A phenylalanine set in a loop, with a methionine beside it, marked the site studied here on the thioredoxin-dependent peroxiredoxin of Candidatus Marinimicrobia. The binder was a helical minibinder of 84 residues. All structures and changes in binding came from computation, and none was measured.

Target sequence: MISLTALFGGETLQVGDKAPDFNLMGDDSVNHQLTDYRGKIVVVYFYPKDDTPGCTKEACAFRDQYSEFEKLGVPVLGISYDGRDSHIAFKKKYDLPFTLLTDADKSVSAAYGVQGMFSASRETFIVGKDGKIVKIYPQVSVSEHAGEILKDLAEMK

Starting binder: SEEQEAMDRAQGIAERAVERLGPDVSLERLLRVYEGELRELLEDSVRIFSRALGGEPEELVRRAIRREMIEVLRQYLEDAREAQ

Backbone model:
């Protein structure tokens, strides 16, 4: 039996928790597992829907500063409910250099506690090299988020 | 799916509200102007999710859906205002 909590908000994660594993289809036609990124700090950000005003501003801010993430060796993964074709179009339209993943059955969003009926919530998780959550951004300013993350990453060892 | 159609409808209402009323439109005004469409979407969503959930009281499902609709609309308006 599926509870309303599972559909409208999952479990709350905390810093230090093991980040829930996933295996999601990317816009590049490759399945991406969180465990593929062990040894690297990874930015996992959830967003509501491709090609909407806020999600576009957020993605473009990551794009505009992506060379800084590359210098740090920190991949950025964007996750939404949108299908692969939508992600491909969104990536092409705005020249996004990072991978977009499809959470078609919403199970990953549920595991991260960001599942909504209509869309995933806009939240970001920094996953450390050992797969544990090292930072959570439960509220995001779409224009300032990438810079905020980069500042925080600079303070991590 | 019927769930994806409901999402598309909610998105469409928010998009039209921003286009027609401006990105600074208040949530209160959006809800007032689009009351009929939002009520219809709520009723359709209750049917869809009541079938999927099975066993949950309809009133509980309705309140949860209404809350989710409001949050989606609020988030869209905040994002649209910041994006302009």
């Amino acid at each position: 039996m599926i509870s309303l909590t599972a559909l409208f908000g999952g479990e709350t994660l905390q810093v230090g928790d093991k980040a829930p594993d996933f295996n999601l289809m990317g816009d590049d036609s490759v399945n991406h597992q969180l465990t593929d990124y062990r040894g690297k700090i990874v930015v996992v950000y959830f967003y509501p829907k491709d090609d909407t005003p806020g999600c576009t501003k957020e993605a473009c801010a990551f794009r505009d500063q992506y060379s800084e993430f590359e210098k740090l060796g920190v991949p950025v993964l964007g996750i939404s409910y949108d299908g692969r074709d939508s992600h491909i179009a969104f990536k092409k339209k705005y020249d996004l250099p990072f991978t977009l993943l499809t959470d078609a059955d919403k199970s990953v969003s549920a595991a991260y506690g960001v599942q909504g009926m209509f869309s995933a919530s806009r939240e970001t998780f920094i996953v450390g090299k050992d797969g544990k959550i090292v930072k959570i951004y439960p509220q995001v300013s779409v224009s300032e988020h990438a810079g905020e993350i980069l500042k925080d990453l600079a303070e991590m060892k | 799916s019927e769930e994806q159609e409901a999402m598309d409808r909610a998105q469409g209402i928010a998009e039209r509200a921003v286009e027609r009323l401006g990105p600074d439109v208040s949530l209160e005004r959006l809800l007032r102007v689009y009351e009929g469409e939002l009520r219809e979407l709520l009723e359709d969503s209750v049917r869809i999710f009541s079938r999927a959930l099975g066993g949950e009281p309809e009133e509980l499902v309705r309140r949860a859906i209404r809350r989710e609709m409001i949050e989606v609309l609020r988030q869209y308006l905040e994002d649209a205002r910041e994006a302009q």

Each mutant carried one replacement in the binder and was compared with the parent, meaning the best design up to that point.

## Ile65 to Glu

Ile65, in the binder's third helix, had no assignable partners because the starting design could not be placed reliably on the target. Its replacement with Glu appeared detrimental to predicted binding. The mutant's placement was also uncertain, so no contact explained the cost of trading a hydrocarbon side chain for a charged one.

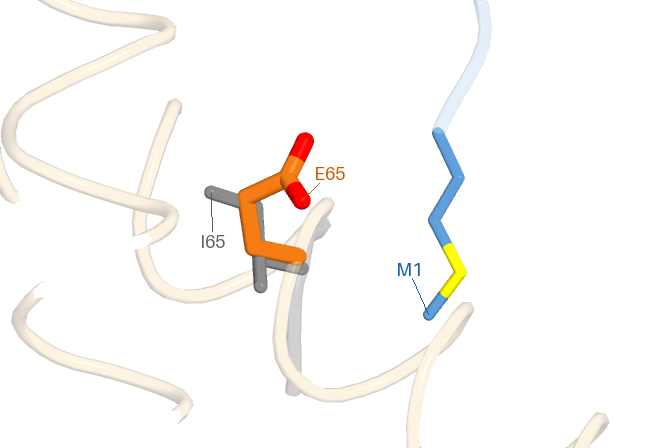
Ile65 to Glu near target Met1, with the old binder laid onto the new pose, the old side chain gray, the new one orange and the target residue blue. Throughout, dashed lines are the polar contacts of just the one model drawn; only those that persist from model to model count as bonds in the text.

## Asp79 to Thr

Asp79, further along the third helix, likewise had no known partners. The Thr variant's modelled grip on the target was looser than before. Threonine removes a negative charge and is a poor helix former, but without a dependable pose the cause remained open.

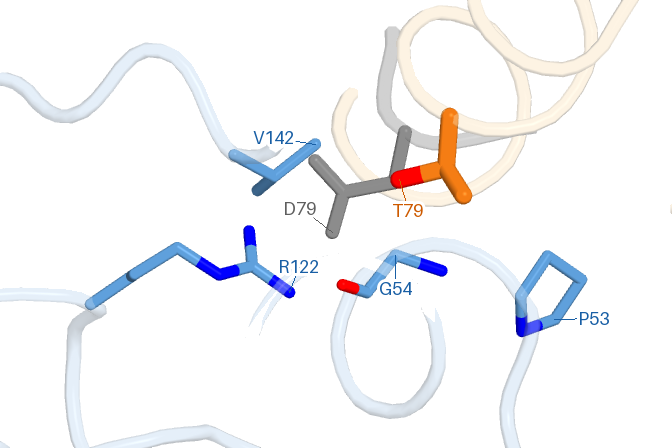
Asp79 to Thr, with target Pro53, Gly54, Arg122 and Val142.

## Asp79 to Gln

The same aspartate of the starting design was next changed to Gln. Predicted affinity stood below that of the parent, again with no settled pose. Glutamine suits helices well, so the lost charge common to both mutants was a plausible cause. Asp79 stayed.

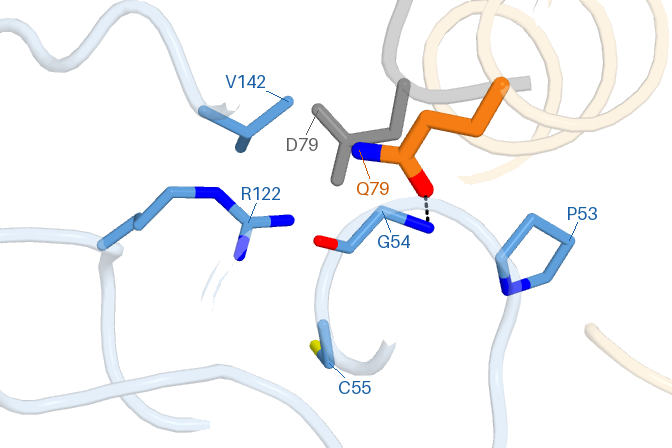
Asp79 to Gln, with target Pro53, Gly54, Cys55, Arg122 and Val142.

## Ala10 to Leu

Ala10, in the first helix of the still unplaced starting design, became Leu. The computed change in binding was a large increase. The binder now took a defined position, with Leu10 against target Phe118. Leucine reaches further than alanine and probably gave the aromatic ring a nonpolar surface to rest on. This mutant became the parent.

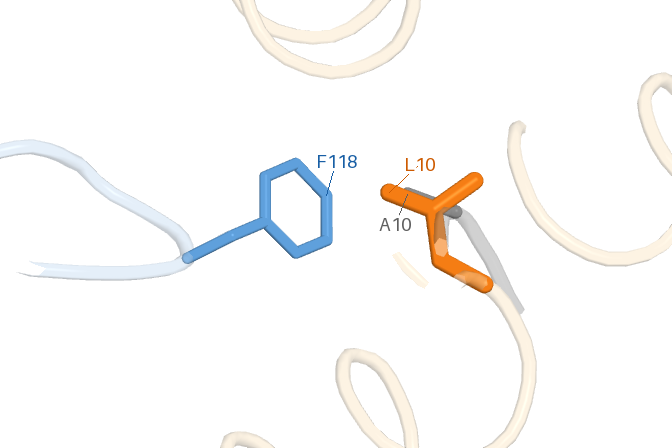
Ala10 to Leu, with target Phe118.

## Ser45 to Trp

Ser45, in the second helix, only grazed target Phe118. Replacing it with Trp appeared highly detrimental to predicted binding.

Trp45 did press against target Phe118, but binder Leu10 and Ile65 lost that ring, and binder Glu68 lost its hydrogen bond to the backbone of target Met117. New contacts formed with target Ile2, Ser3 and Leu7. The bulky indole probably displaced the phenylalanine loop, a reminder that one added contact can cost several existing ones. Ser45 was retained.

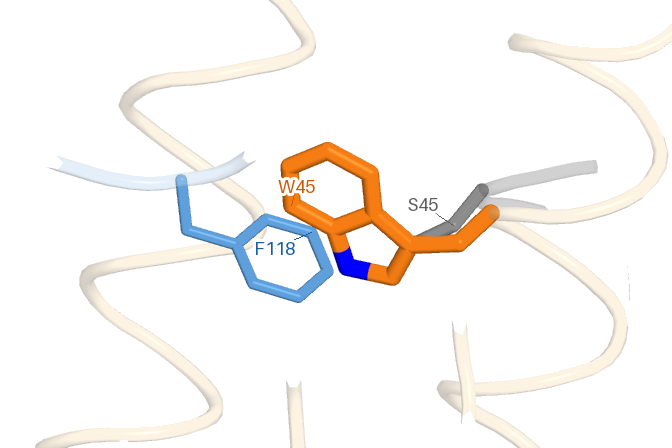
Ser45 to Trp, with target Phe118.

## Gln11 to Phe

Gln11, in the first helix, lay against target Lys49 and Thr52. The Phe variant's predicted hold on the target was tighter than before.

Phe11 kept target Lys49 and met Ser119 in place of Thr52. Elsewhere, binder Met7 gained target Tyr81 and binder Ala80 gained target Pro53, while binder Val72 left target Phe118. The ring may have suited the hydrocarbon stem of the lysine, though the wider adjustment could also have helped. Phe11 was carried forward with Leu10.

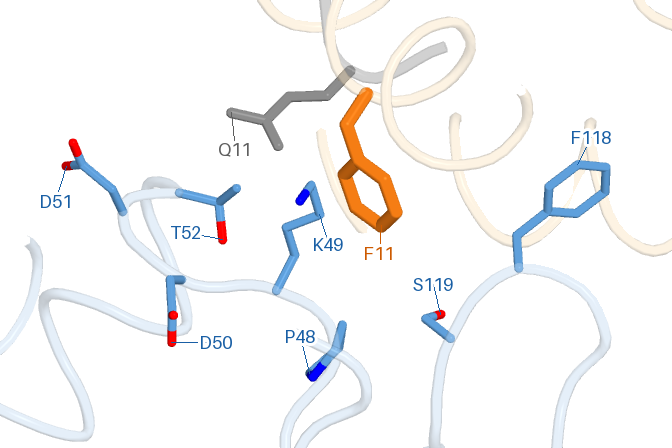
Gln11 to Phe, with target residues including Lys49, Thr52, Phe118 and Ser119.

## Glu68 to Trp

Glu68, in the third helix, touched target Met117 and Phe118 and hydrogen-bonded to the methionine's backbone. Computed affinity after Glu68 to Trp stood far below that of the parent, and the binder no longer had a reliable position. Tryptophan cannot accept a backbone hydrogen bond as a carboxylate does, and its bulk probably crowded the loop too. The parent was kept.

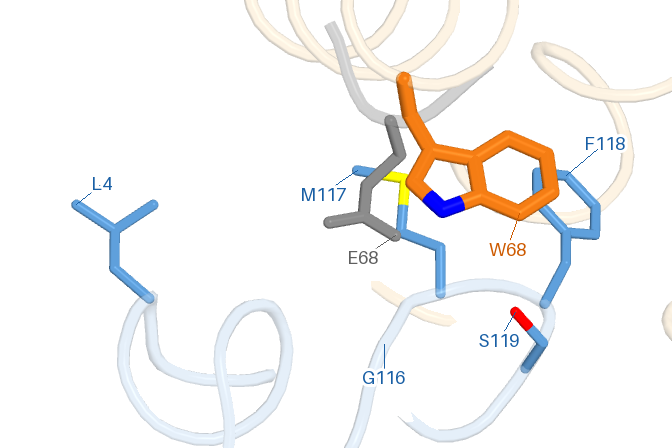
Glu68 to Trp, with target Leu4, Gly116, Met117, Phe118 and Ser119.

## Leu27 to Trp

Leu27, in the second helix, made no lasting contact with the target. For Leu27 to Trp, the predicted change in binding was essentially none. Trp27 also stayed clear of the target, which likely explained the indifference, although binder Ala64 lost touch with target Leu4. The replacement was not kept.

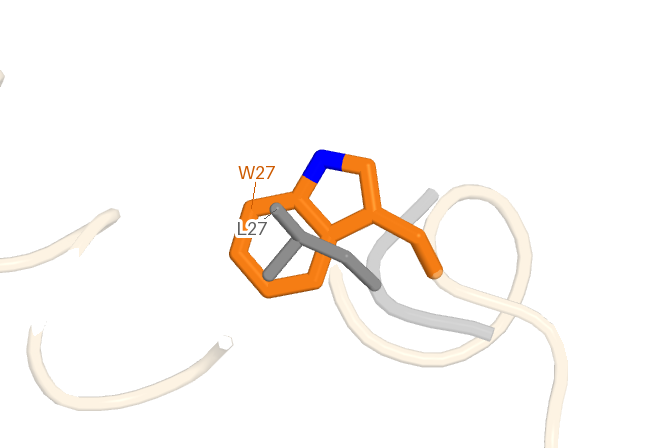
Leu27 to Trp, with no target residue near enough to draw.

## Ala64 to Gly

Ala64, in the third helix, rested on target Leu4. Its replacement with Gly appeared inconsequential for modelled binding. Without the methyl group, the position only brushed that leucine, suggesting that the contact had contributed little. Ala64 remained.

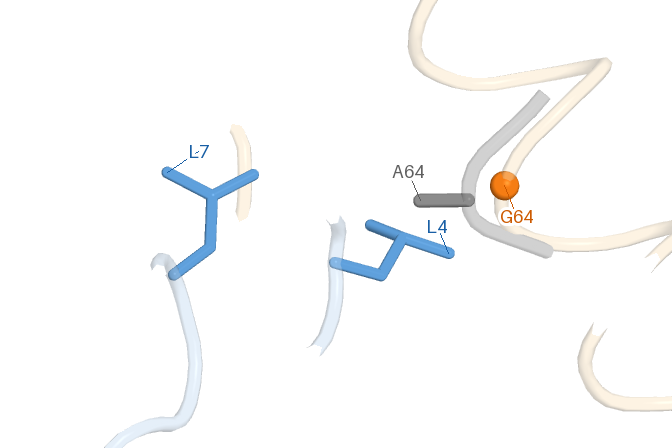
Ala64 to Gly, with target Leu4 and Leu7.

## Glu56 to Val

Glu56, in a binder loop, made glancing contact with target Ile2. The Val variant's expected grip was neither appreciably tighter nor looser than before. Val56 met target Leu7, and binder Glu68 gained a contact with target Gly116 and a hydrogen bond to the backbone of target Phe118. Binder Ala64 parted from target Leu4. The added contacts brought no evident benefit, and the parent stood.

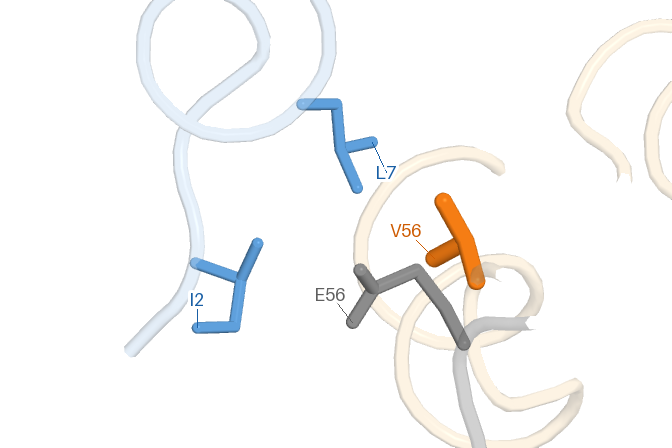
Glu56 to Val, with target Ile2 and Leu7.

## Met69 to Val

Met69, in the third helix, leaned on target Phe118. Predicted affinity after Met69 to Val was about level with that of the parent. Val69 still reached the ring, so a smaller hydrophobic side chain seemed sufficient. Met69 was retained.

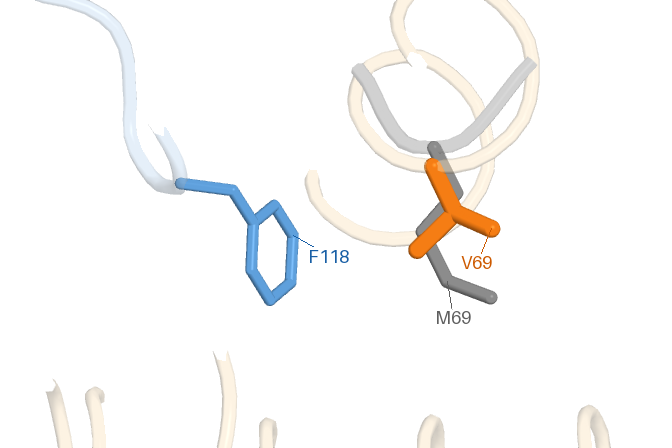
Met69 to Val, with target Phe118.

## Ile65 to Val

In the current parent, Ile65 sat against target Met117 and Phe118. Shortening it to Val gave an increase in computed binding.

Val65 kept both partners. Binder Ala64 moved from target Leu4 to Met117, while binder Leu53 and Glu56 gained target Ile2 and Leu4, respectively. Removing one carbon may have let the helix settle closer while preserving the nonpolar character that glutamate had taken away. Val65 joined Leu10 and Phe11 in the parent.

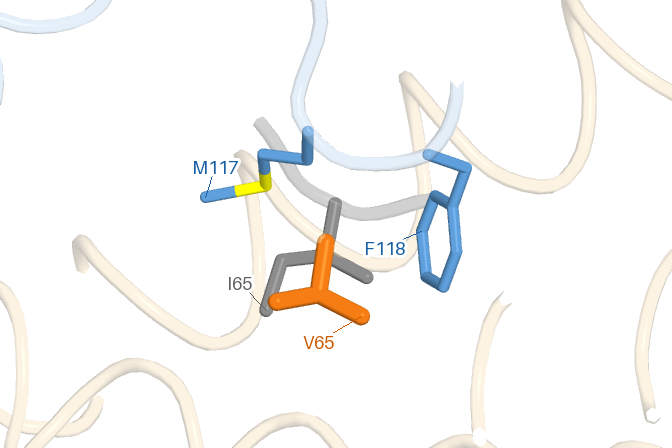
Ile65 to Val, with target Met117 and Phe118.

## Glu56 to Val alongside Val65

Loop residue Glu56 now lay on target Leu4, giving its replacement with Val a different setting. The change appeared inconsequential for predicted binding here as well. Val56 again found target Leu7. Binder Ser45 and Arg67 gained target Phe118 and Met1, respectively, and binder Leu53 exchanged target Ile2 for Phe8. This edge of the interface seemed to allow several similar arrangements, and Glu56 stayed.

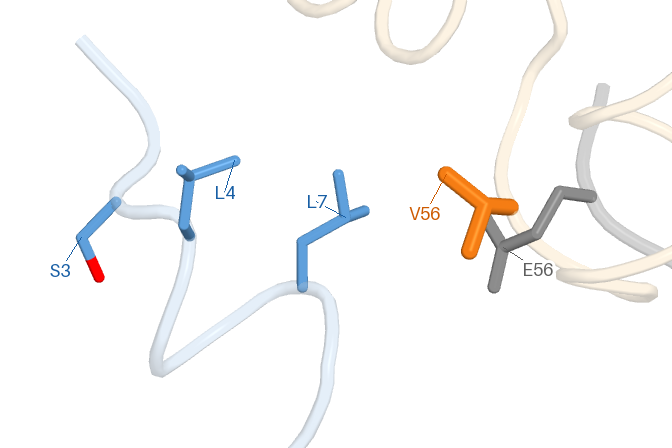
Glu56 to Val, with target Ser3, Leu4 and Leu7.

## Met69 to Trp

Met69, still in contact with target Phe118, was enlarged to Trp. This variant's modelled grip was looser than the parent's. Trp69 touched the same ring, so the contacts alone did not explain the loss. Since valine had been tolerated, the indole may simply have been too large for the space. The mutant was set aside.

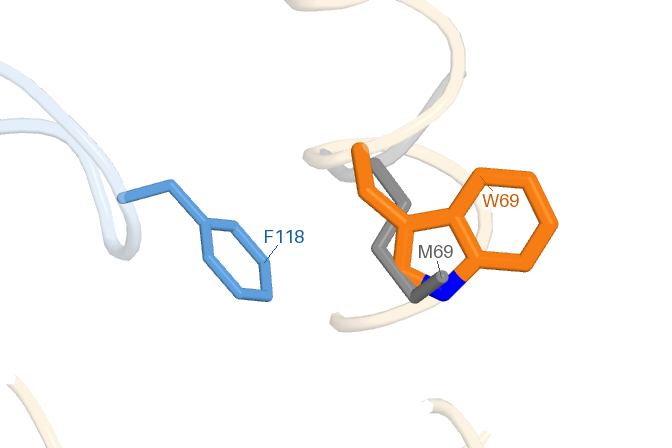
Met69 to Trp, with target Phe118.

## Met7 to Ala

Met7, in the first helix, stretched across target Lys49, Tyr81, Asp82 and Phe118. Predicted affinity after Met7 to Ala stood above that of the parent.

Ala7 kept only target Phe118, and binder Gln4 picked up target Tyr81. The long nonpolar methionine may have fitted awkwardly beside the charged lysine and aspartate, whereas alanine left them room. Ala7 was kept.

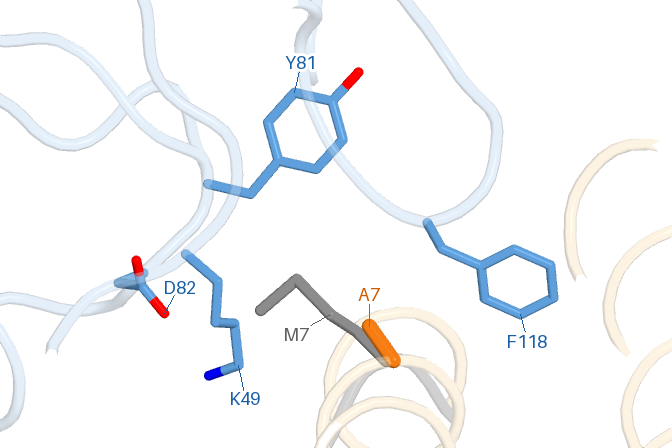
Met7 to Ala, with target Lys49, Tyr81, Asp82 and Phe118.

## The resulting design

The best design combined Met7 to Ala, Ala10 to Leu, Gln11 to Phe and Ile65 to Val. It had a confidently modelled interface and was predicted to bind far better than the start.

Final binder: SEEQEAADRLFGIAERAVERLGPDVSLERLLRVYEGELRELLEDSVRIFSRALGGEPEELVRRAVRREMIEVLRQYLEDAREAQ

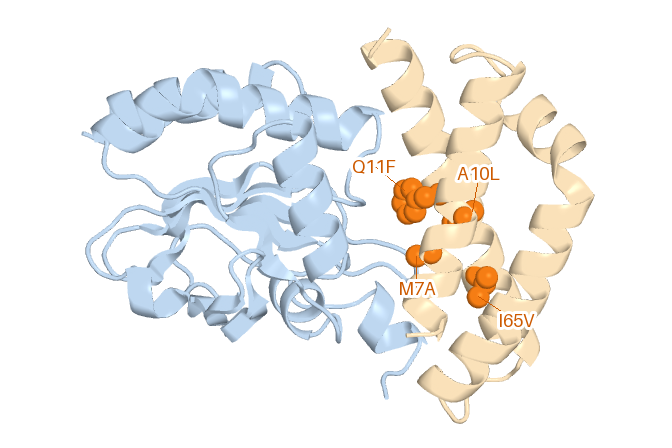
The whole final complex, with the target pale blue, the binder pale orange and the side chains that differ from the start as orange spheres.

## What the predictions favored

The predictions favored a fitted, largely hydrophobic pocket around target Phe118 and Met117, lined by binder Ala7, Leu10, Ser45, Phe49, Val65 and Met69. Among the side chains compared, the binder did best with leucine at 10, small residues at 7 and 45, valine at 65, and methionine or valine at 69. An aromatic ring at binder position 11 suited target Lys49 and Ser119.

Acidic side chains were preferred at binder positions 68 and 79. In the final model, Glu68 hydrogen-bonded to the backbone of target Met117, and Asp79 formed a salt bridge with target Arg122, which may explain why neutral replacements there fared worse. Binder Glu3 and Asp8 paired with target Lys106 and Lys49, respectively, but were never varied. Binder positions 27, 56 and 64 were indifferent to the replacements tried.

The changes to avoid, by these predictions, were glutamate at binder position 65, loss of the acid at 79, and tryptophan at 45, 68 or 69, close around the target's phenylalanine.